The target is a RelE protein from an unclassified Candidatus Peregrinibacteria organism, and the sequence used may be one domain of it.

Target sequence: MYKIIILKHAQKEASTLPQKDQKRISVAITSLATDPFRGKQMHGDYKGVWTIRVWPYRIMYRIEKEMVTVIVLRVGHRKDVYR

The binder is a nanobody of 126 residues. Both chains are numbered sequentially, with no antibody numbering scheme.

Starting nanobody: QVQLVESGGGLVQAGGSLRLSCAASGRIFRDNNMGWFRQAQGKEREFVATISVIGSVAYYTNSVKGRFTISRDDATNTVYLQMNSLKPEDTAIYYCAAARLGILGPEPEPEDYAYWGQGTQVTVSS

Computed backbone of the complex, before any changes:
């Protein structure tokens, strides 16, 4: 199973969401522990970054295979997480 | 020196209930997953339950599912463990713990926890 680490600013982004949405986000992030590759792999400027959808939100993360760790980078609306 | 302080342990008959409390500093409580571990005499410390800082989602070890409930109260910076239908096998020292910054999953390993309480004894007699 993969260990899940969230960056501080991503945790802050999640905390601004309604409680109901925070639950959906938390469950989705936790699901990555068993299958981090179920997301969509990004390309270009975001090479090595993965995303999963929790409508209307996106979760952006990296997979560190040597450490068996998922690093959550961003949580929020599509427009916000891509800048 | 911020501490986690457990309370509510004691002696109870099998089938009984206890509620454990863990008072935490506001910063530790706000920033980290909180959990309960237990250690029976002669055994290693084992995971019991965790509650996520994001969304307050609870996770349990299999042997306590349906009997134990973890919860958090943001107004008082307190984590609870409601223990129902207690069995002699639940006898242990129960420790409140806070995960290391950034850890989100239900982590069963004690090494992933940075802060620990002193523990409170729960004894379940048959």
């Amino acid at each position: 199973m993969y260990k899940i680490i969230i960056l501080k600013h991503a945790q802050k982004e999640a905390s601004t969401l309604p409680q109901k949405d925070q639950k959906r986000i938390s469950v989705a992030i936790t699901s990555l522990a068993t299958d981090p590759f179920r997301g969509k792999q990004m390309h270009g400027d975001y090479k090595g970054v993965w995303t999963i959808r929790v409508w209307p939100y996106r979760i952006m993360y990296r997979i560190e295979k040597e450490m068996v760790t998922v690093i959550v980078l961003r949580v929020g609306h599509r427009k916000d997480v891509y800048r | 020196q911020v501490q986690l302080v457990e309370s509510g342990g004691g002696l109870v008959q099998a089938g009984g209930s206890l509620r454990l409390s863990c008072a935490a500093s506001g910063r530790i409580f706000r920033d980290n997953n909180m959990g309960w571990f237990r250690q029976a005499q002669g055994k290693e410390r084992e995971f019991v339950a965790t509650i996520s800082v994001i969304g307050s989602v609870a996770y349990y070890t299999n042997s306590v599912k349906g009997r134990f409930t973890i919860s958090r109260d943001d107004a008082t910076n307190t984590v609870y463990l409601q223990m129902n239908s207690l069995k002699p096998e639940d006898t242990a020292i129960y420790y409140c713990a806070a995960a290391r910054l950034g850890i989100l999953g239900p982590e069963p390993e004690p090494e992933d926890y940075a802060y620990w309480g002193q523990g409170t004894q729960v004894t379940v007699s048959s």

The site combines a target strand, K3 to I6, with helical residues from K8 to A33. The nanobody's CDR3 runs along the strand, CDR2 lies against the helical surface around target S26, and CDR1 reaches target K8 and Q11. Every structure and every effect on binding described here comes from computation, not experiment.

## Variant 1: I54H

Binder I54, in CDR2, packs against target Q11, A14, Q22 and S26, and its backbone hydrogen-bonds to S26. Histidine here is predicted to be deleterious, and the starting design remains the current lead. The variant cannot be placed reliably on the target. A flat, polar ring may be a poor replacement for a compact aliphatic group.

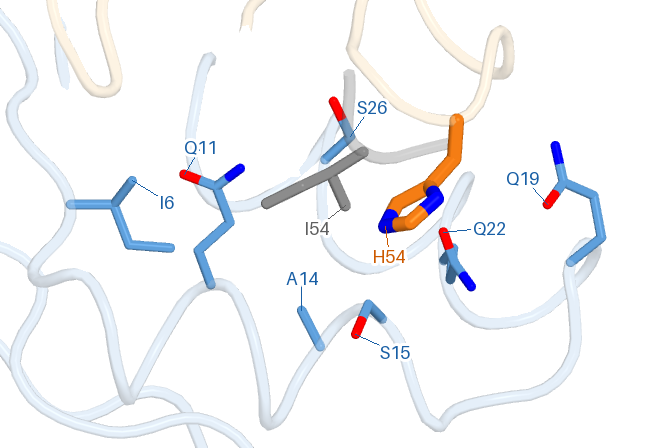
I54H is laid onto the earlier pose near target Q11, A14, Q22 and S26, with the old side chain gray, the new one orange and target residues blue. Throughout, dashed lines are the polar contacts of just the one model drawn; only those that persist from model to model count as bonds in the text.

## Variant 2: S52A

In CDR2, binder S52 hydrogen-bonds to target S26. Removing its hydroxyl is predicted to be beneficial, and this variant becomes the current lead. A52 only grazes S26, but other binder contacts shift: the G55 backbone bonds to target Q19, V57 packs on S26 and P106 on M1, while L104 loses its packing against I6 and I29. The gain may come from this resettling of the loops.

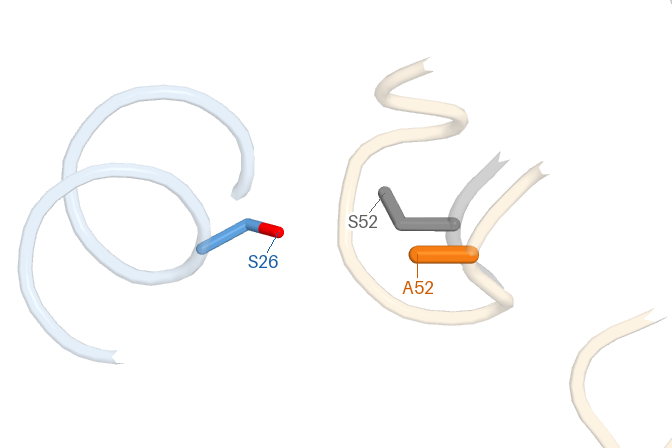
S52A is shown beside target S26.

## Variant 3: I54L

In the current lead, binder I54 touches target I6 as well as Q11, A14, Q22 and S26. Its isomer leucine is predicted to be strongly deleterious and is dropped. No dependable binding mode emerges. Since the two residues match in size and are both hydrophobic, the position of the branch probably matters.

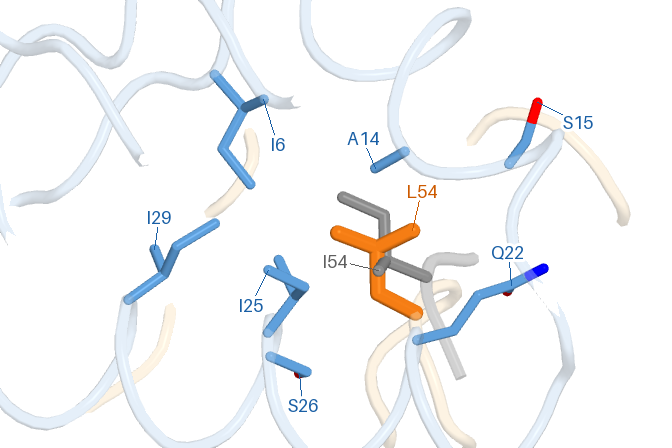
I54L is shown among target I6, A14, Q22, S26 and I29.

## Variant 4: G102V

Binder G102, in CDR3, forms a backbone-to-backbone hydrogen bond with target I6. The substitution to valine is predicted to be deleterious, so glycine stays. V102 packs on I6, but the backbone bond disappears, as does the one between binder L104 and target I4. Binder D31 also loses its backbone bond to target Q11, and I54 its packing there. The added bulk seems to pry CDR3 off the strand.

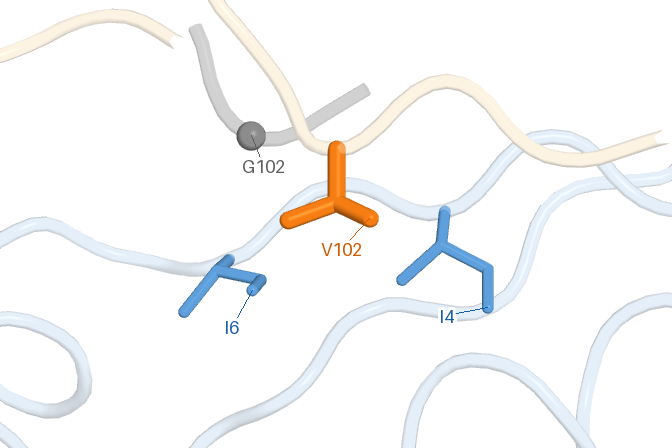
G102V is shown with target I4 and I6, the old binder laid onto the new pose.

## Variant 5: I54Y

Tyrosine now replaces binder I54, which sits among target I6, Q11, A14, Q22 and S26. The effect is predicted to be strongly deleterious, and the current lead stands. The complex has no trustworthy geometry. Together with histidine and leucine, this suggests a recess that fits the short, β-branched shape of isoleucine.

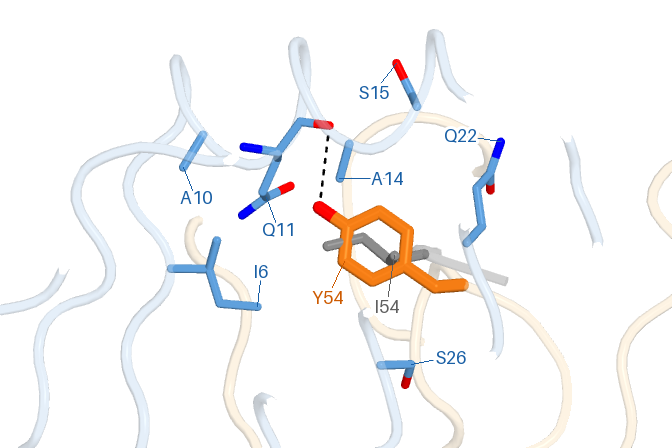
I54Y is shown among target I6, Q11, A14, Q22 and S26.

## Variant 6: G55K

Binder G55, in CDR2, hydrogen-bonds through its backbone to target Q19 and Q22. Lysine is predicted to be strongly deleterious and is not kept. The variant's placement is uncertain. The loop may pass too close to the helix to admit a side chain, or need a backbone conformation that favors glycine.

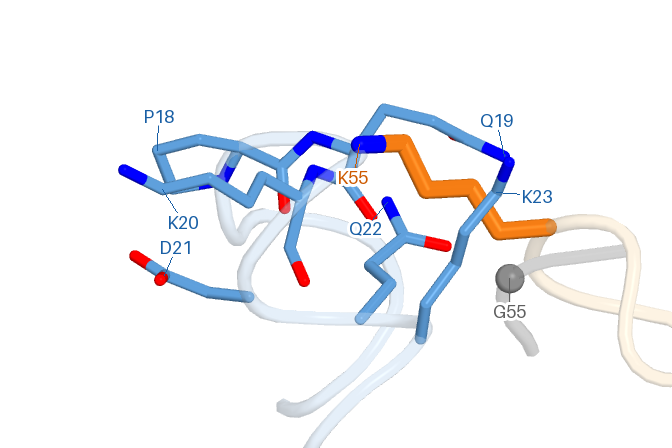
G55K is laid onto the earlier pose near target Q19, K20, Q22 and K23.

## Variant 7: D31G

In CDR1, binder D31 makes a salt bridge with target K8 and a backbone hydrogen bond to Q11. A change to glycine is predicted to be strongly deleterious, so aspartate is retained. No convincing complex forms in the model. Glycine both removes the charge and loosens the backbone, and either could unseat this loop.

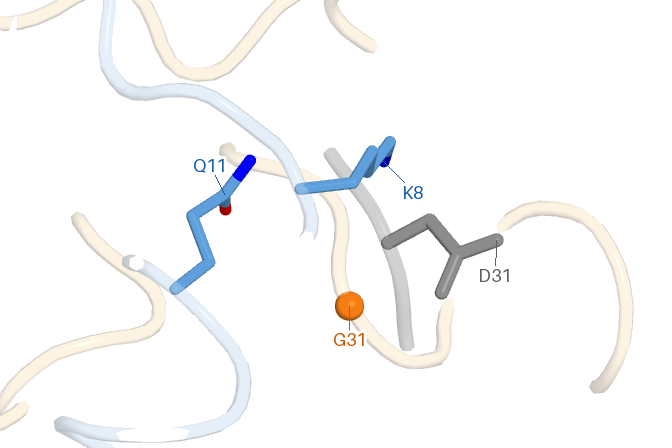
D31G is shown with target K8 and Q11.

## Variant 8: G55Y

This variant puts tyrosine in place of binder G55, whose backbone bonds to target Q19 and Q22. It is predicted to be strongly deleterious, leaving the current lead unchanged. Again the orientation on the target is unresolved. A neutral ring fares badly just as lysine does, which points toward crowding or backbone strain.

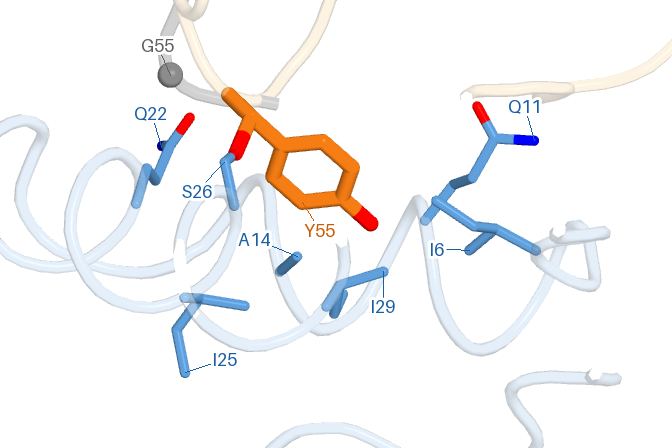
G55Y is shown with target I6, Q11, A14, Q22 and S26.

## Variant 9: L104Y

In the current lead, the only steady contact of binder L104, in CDR3, is a backbone-to-backbone hydrogen bond with target I4. Tyrosine is predicted to be beneficial, and joins A52 in the current lead. Y104 keeps that bond, packs against target I4, I6, S26 and I29, and hydrogen-bonds to S26. Its ring apparently covers the hydrophobic patch between strand and helix, while its hydroxyl can reach a polar partner.

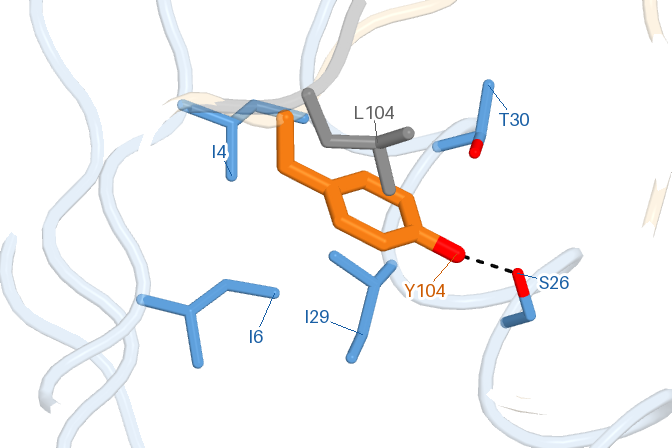
L104Y is shown among target I4, I6, S26, I29 and T30.

## Variant 10: A52T

Binder A52 makes only glancing contact with target S26. Threonine at this position is predicted to be beneficial and is carried forward with Y104. T52 restores the hydrogen bond to S26, and binder V57 shifts its packing from target S26 to V27. Serine also made this bond yet was outperformed by alanine, so the hydroxyl alone is an unlikely explanation. Threonine's methyl group or the presence of Y104 may make the difference.

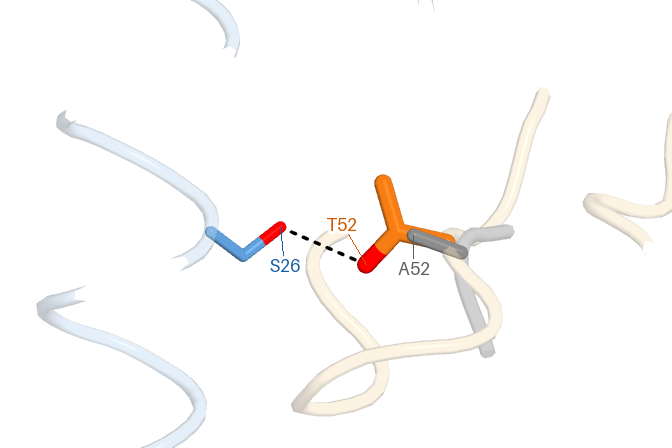
A52T is shown beside target S26.

## Variant 11: P106E

Binder P106, in CDR3, packs against target T30. Glutamate is predicted to be strongly deleterious, and proline remains. E106 still packs on T30, so the contacts do not explain the loss. Proline may hold the loop in shape, or a charge may be unwelcome here.

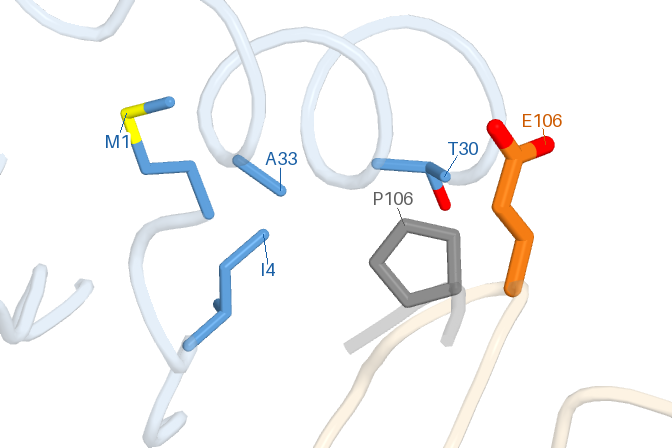
P106E is shown with target M1, I4, T30 and A33.

## Variant 12: I103M

Binder I103, in CDR3, brushes target I4 and I5. The exchange for methionine is predicted to be neutral and is not adopted. M103 touches the same residues just as lightly, suggesting that this side chain adds little to the interface.

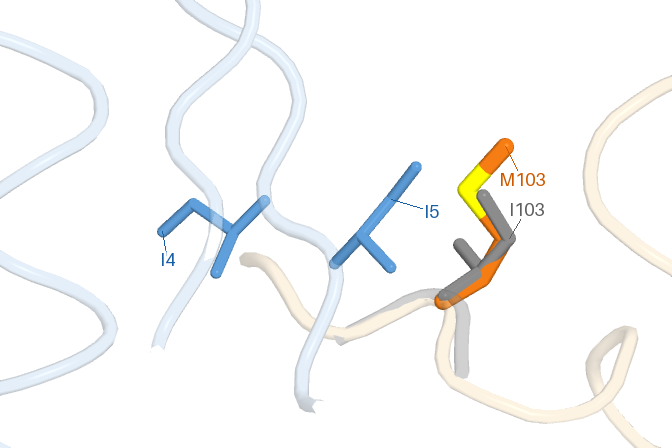
I103M is shown beside target I4 and I5.

## Variant 13: G55D

The backbone of binder G55 now bonds to target Q19, Q22 and K23. Introducing aspartate is predicted to be strongly deleterious, so the current lead keeps glycine. The model yields no credible arrangement, although an acid might in principle pair with K23. With positive, aromatic and negative residues all disfavored, the likely requirement is the absence of a side chain.

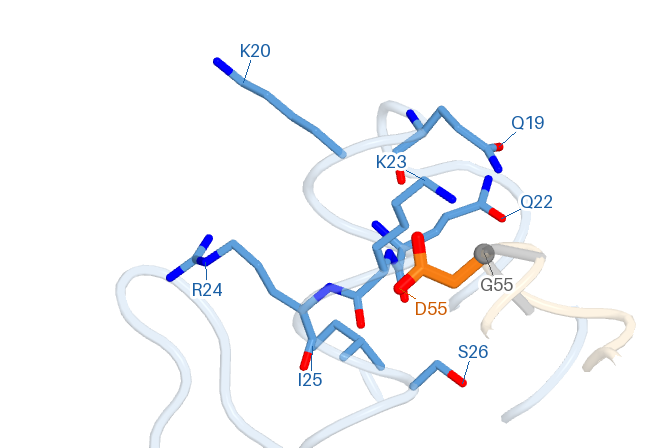
G55D is laid onto the earlier pose near target Q19, K20, Q22 and K23.

## Variant 14: E111D

Binder E111, in CDR3, has no persistent contact with the target. Shortening it to aspartate is predicted to be neutral, and the current lead is unchanged. D111 likewise finds no partner, as might be expected of a conservative substitution outside the contact surface.

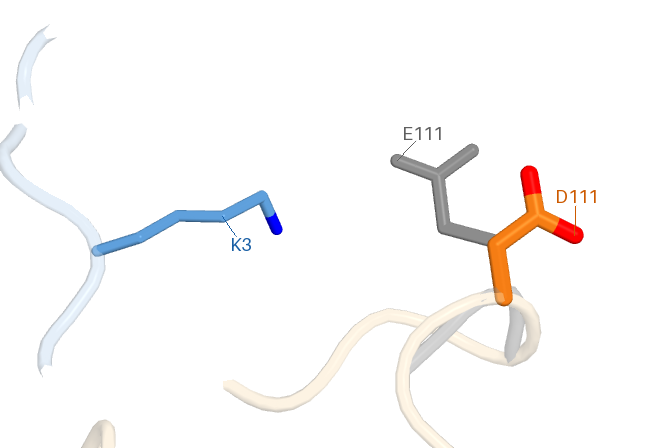
E111D is shown with target K3.

## Variant 15: E109K

Binder E109, also in CDR3, makes marginal contact with target K3. Reversing its charge is predicted to be neutral, and glutamate stays. K109 has no lasting target contact. The original pairing is probably too loose to matter, and lysine is flexible enough to turn away.

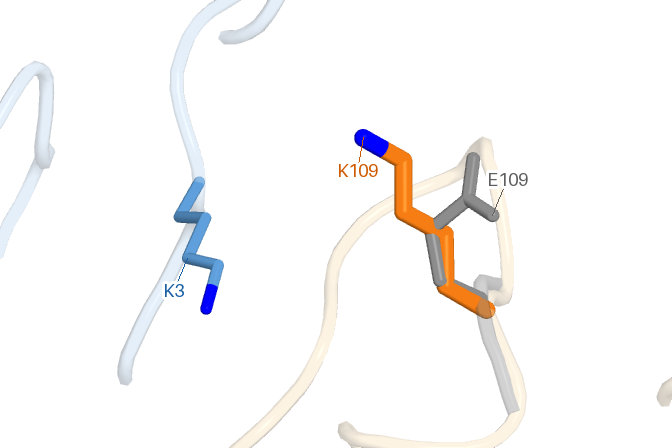
E109K is shown with target K3.

## Variant 16: S56G

In CDR2, binder S56 lightly touches target Q19 and K23. Glycine is predicted to be neutral and is not carried forward. G56 grazes only Q19, and binder Y104 loses its packing on target S26. Neither change appears to count for much.

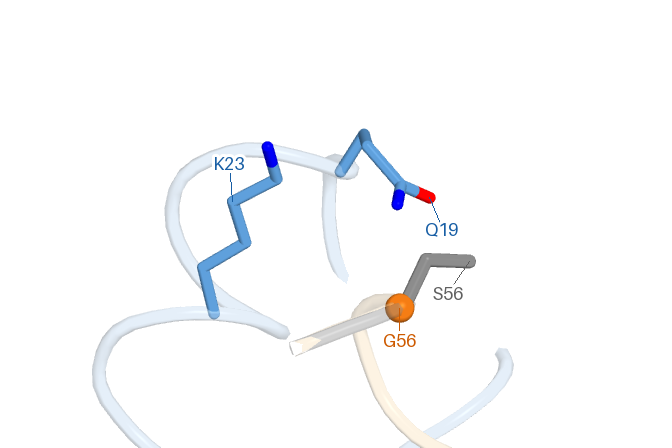
S56G is shown with target Q19 and K23.

## The final design

The best design overall is variant 10, which differs from the start by S52T and L104Y. It is predicted to bind far better than the starting nanobody, with moderate confidence in the modelled interface.

Final nanobody: QVQLVESGGGLVQAGGSLRLSCAASGRIFRDNNMGWFRQAQGKEREFVATITVIGSVAYYTNSVKGRFTISRDDATNTVYLQMNSLKPEDTAIYYCAAARLGIYGPEPEPEDYAYWGQGTQVTVSS

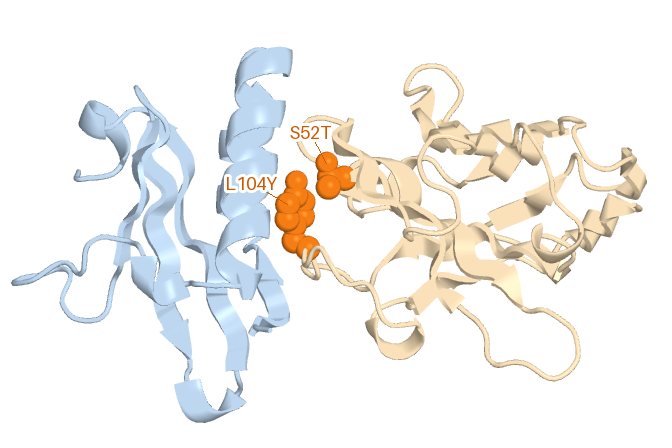
The final complex is shown with the target pale blue, the binder pale orange and the side chains that differ from the start as orange spheres.

## What the target wants

Along the target strand, the predictions favor backbone pairing from binder positions 102 and 104 to I6 and I4. Glycine suits 102, and tyrosine at 104 adds packing on target I4, I6, S26, I29 and T30, plus a hydrogen bond to S26. Proline is preferred to glutamate at 106, against target T30.

On the helical surface, they favor threonine at binder position 52 to bond with target S26, isoleucine at 54 for a close fit, and glycine at 55 for backbone bonds to Q19, Q22 and K23. Binder D31 supplies a negative charge for target K8. Binder V57, Y59, E107 and D112 also make contacts, including a salt bridge from D112 to target K3, but their importance is untested.

The substitutions the predictions disfavor are added side chains at binder positions 55 and 102, rings or even leucine at 54, and removal of the aspartate at 31 or the proline at 106. Positions 56, 103, 109 and 111 each tolerate the one substitution tried, with no predicted gain.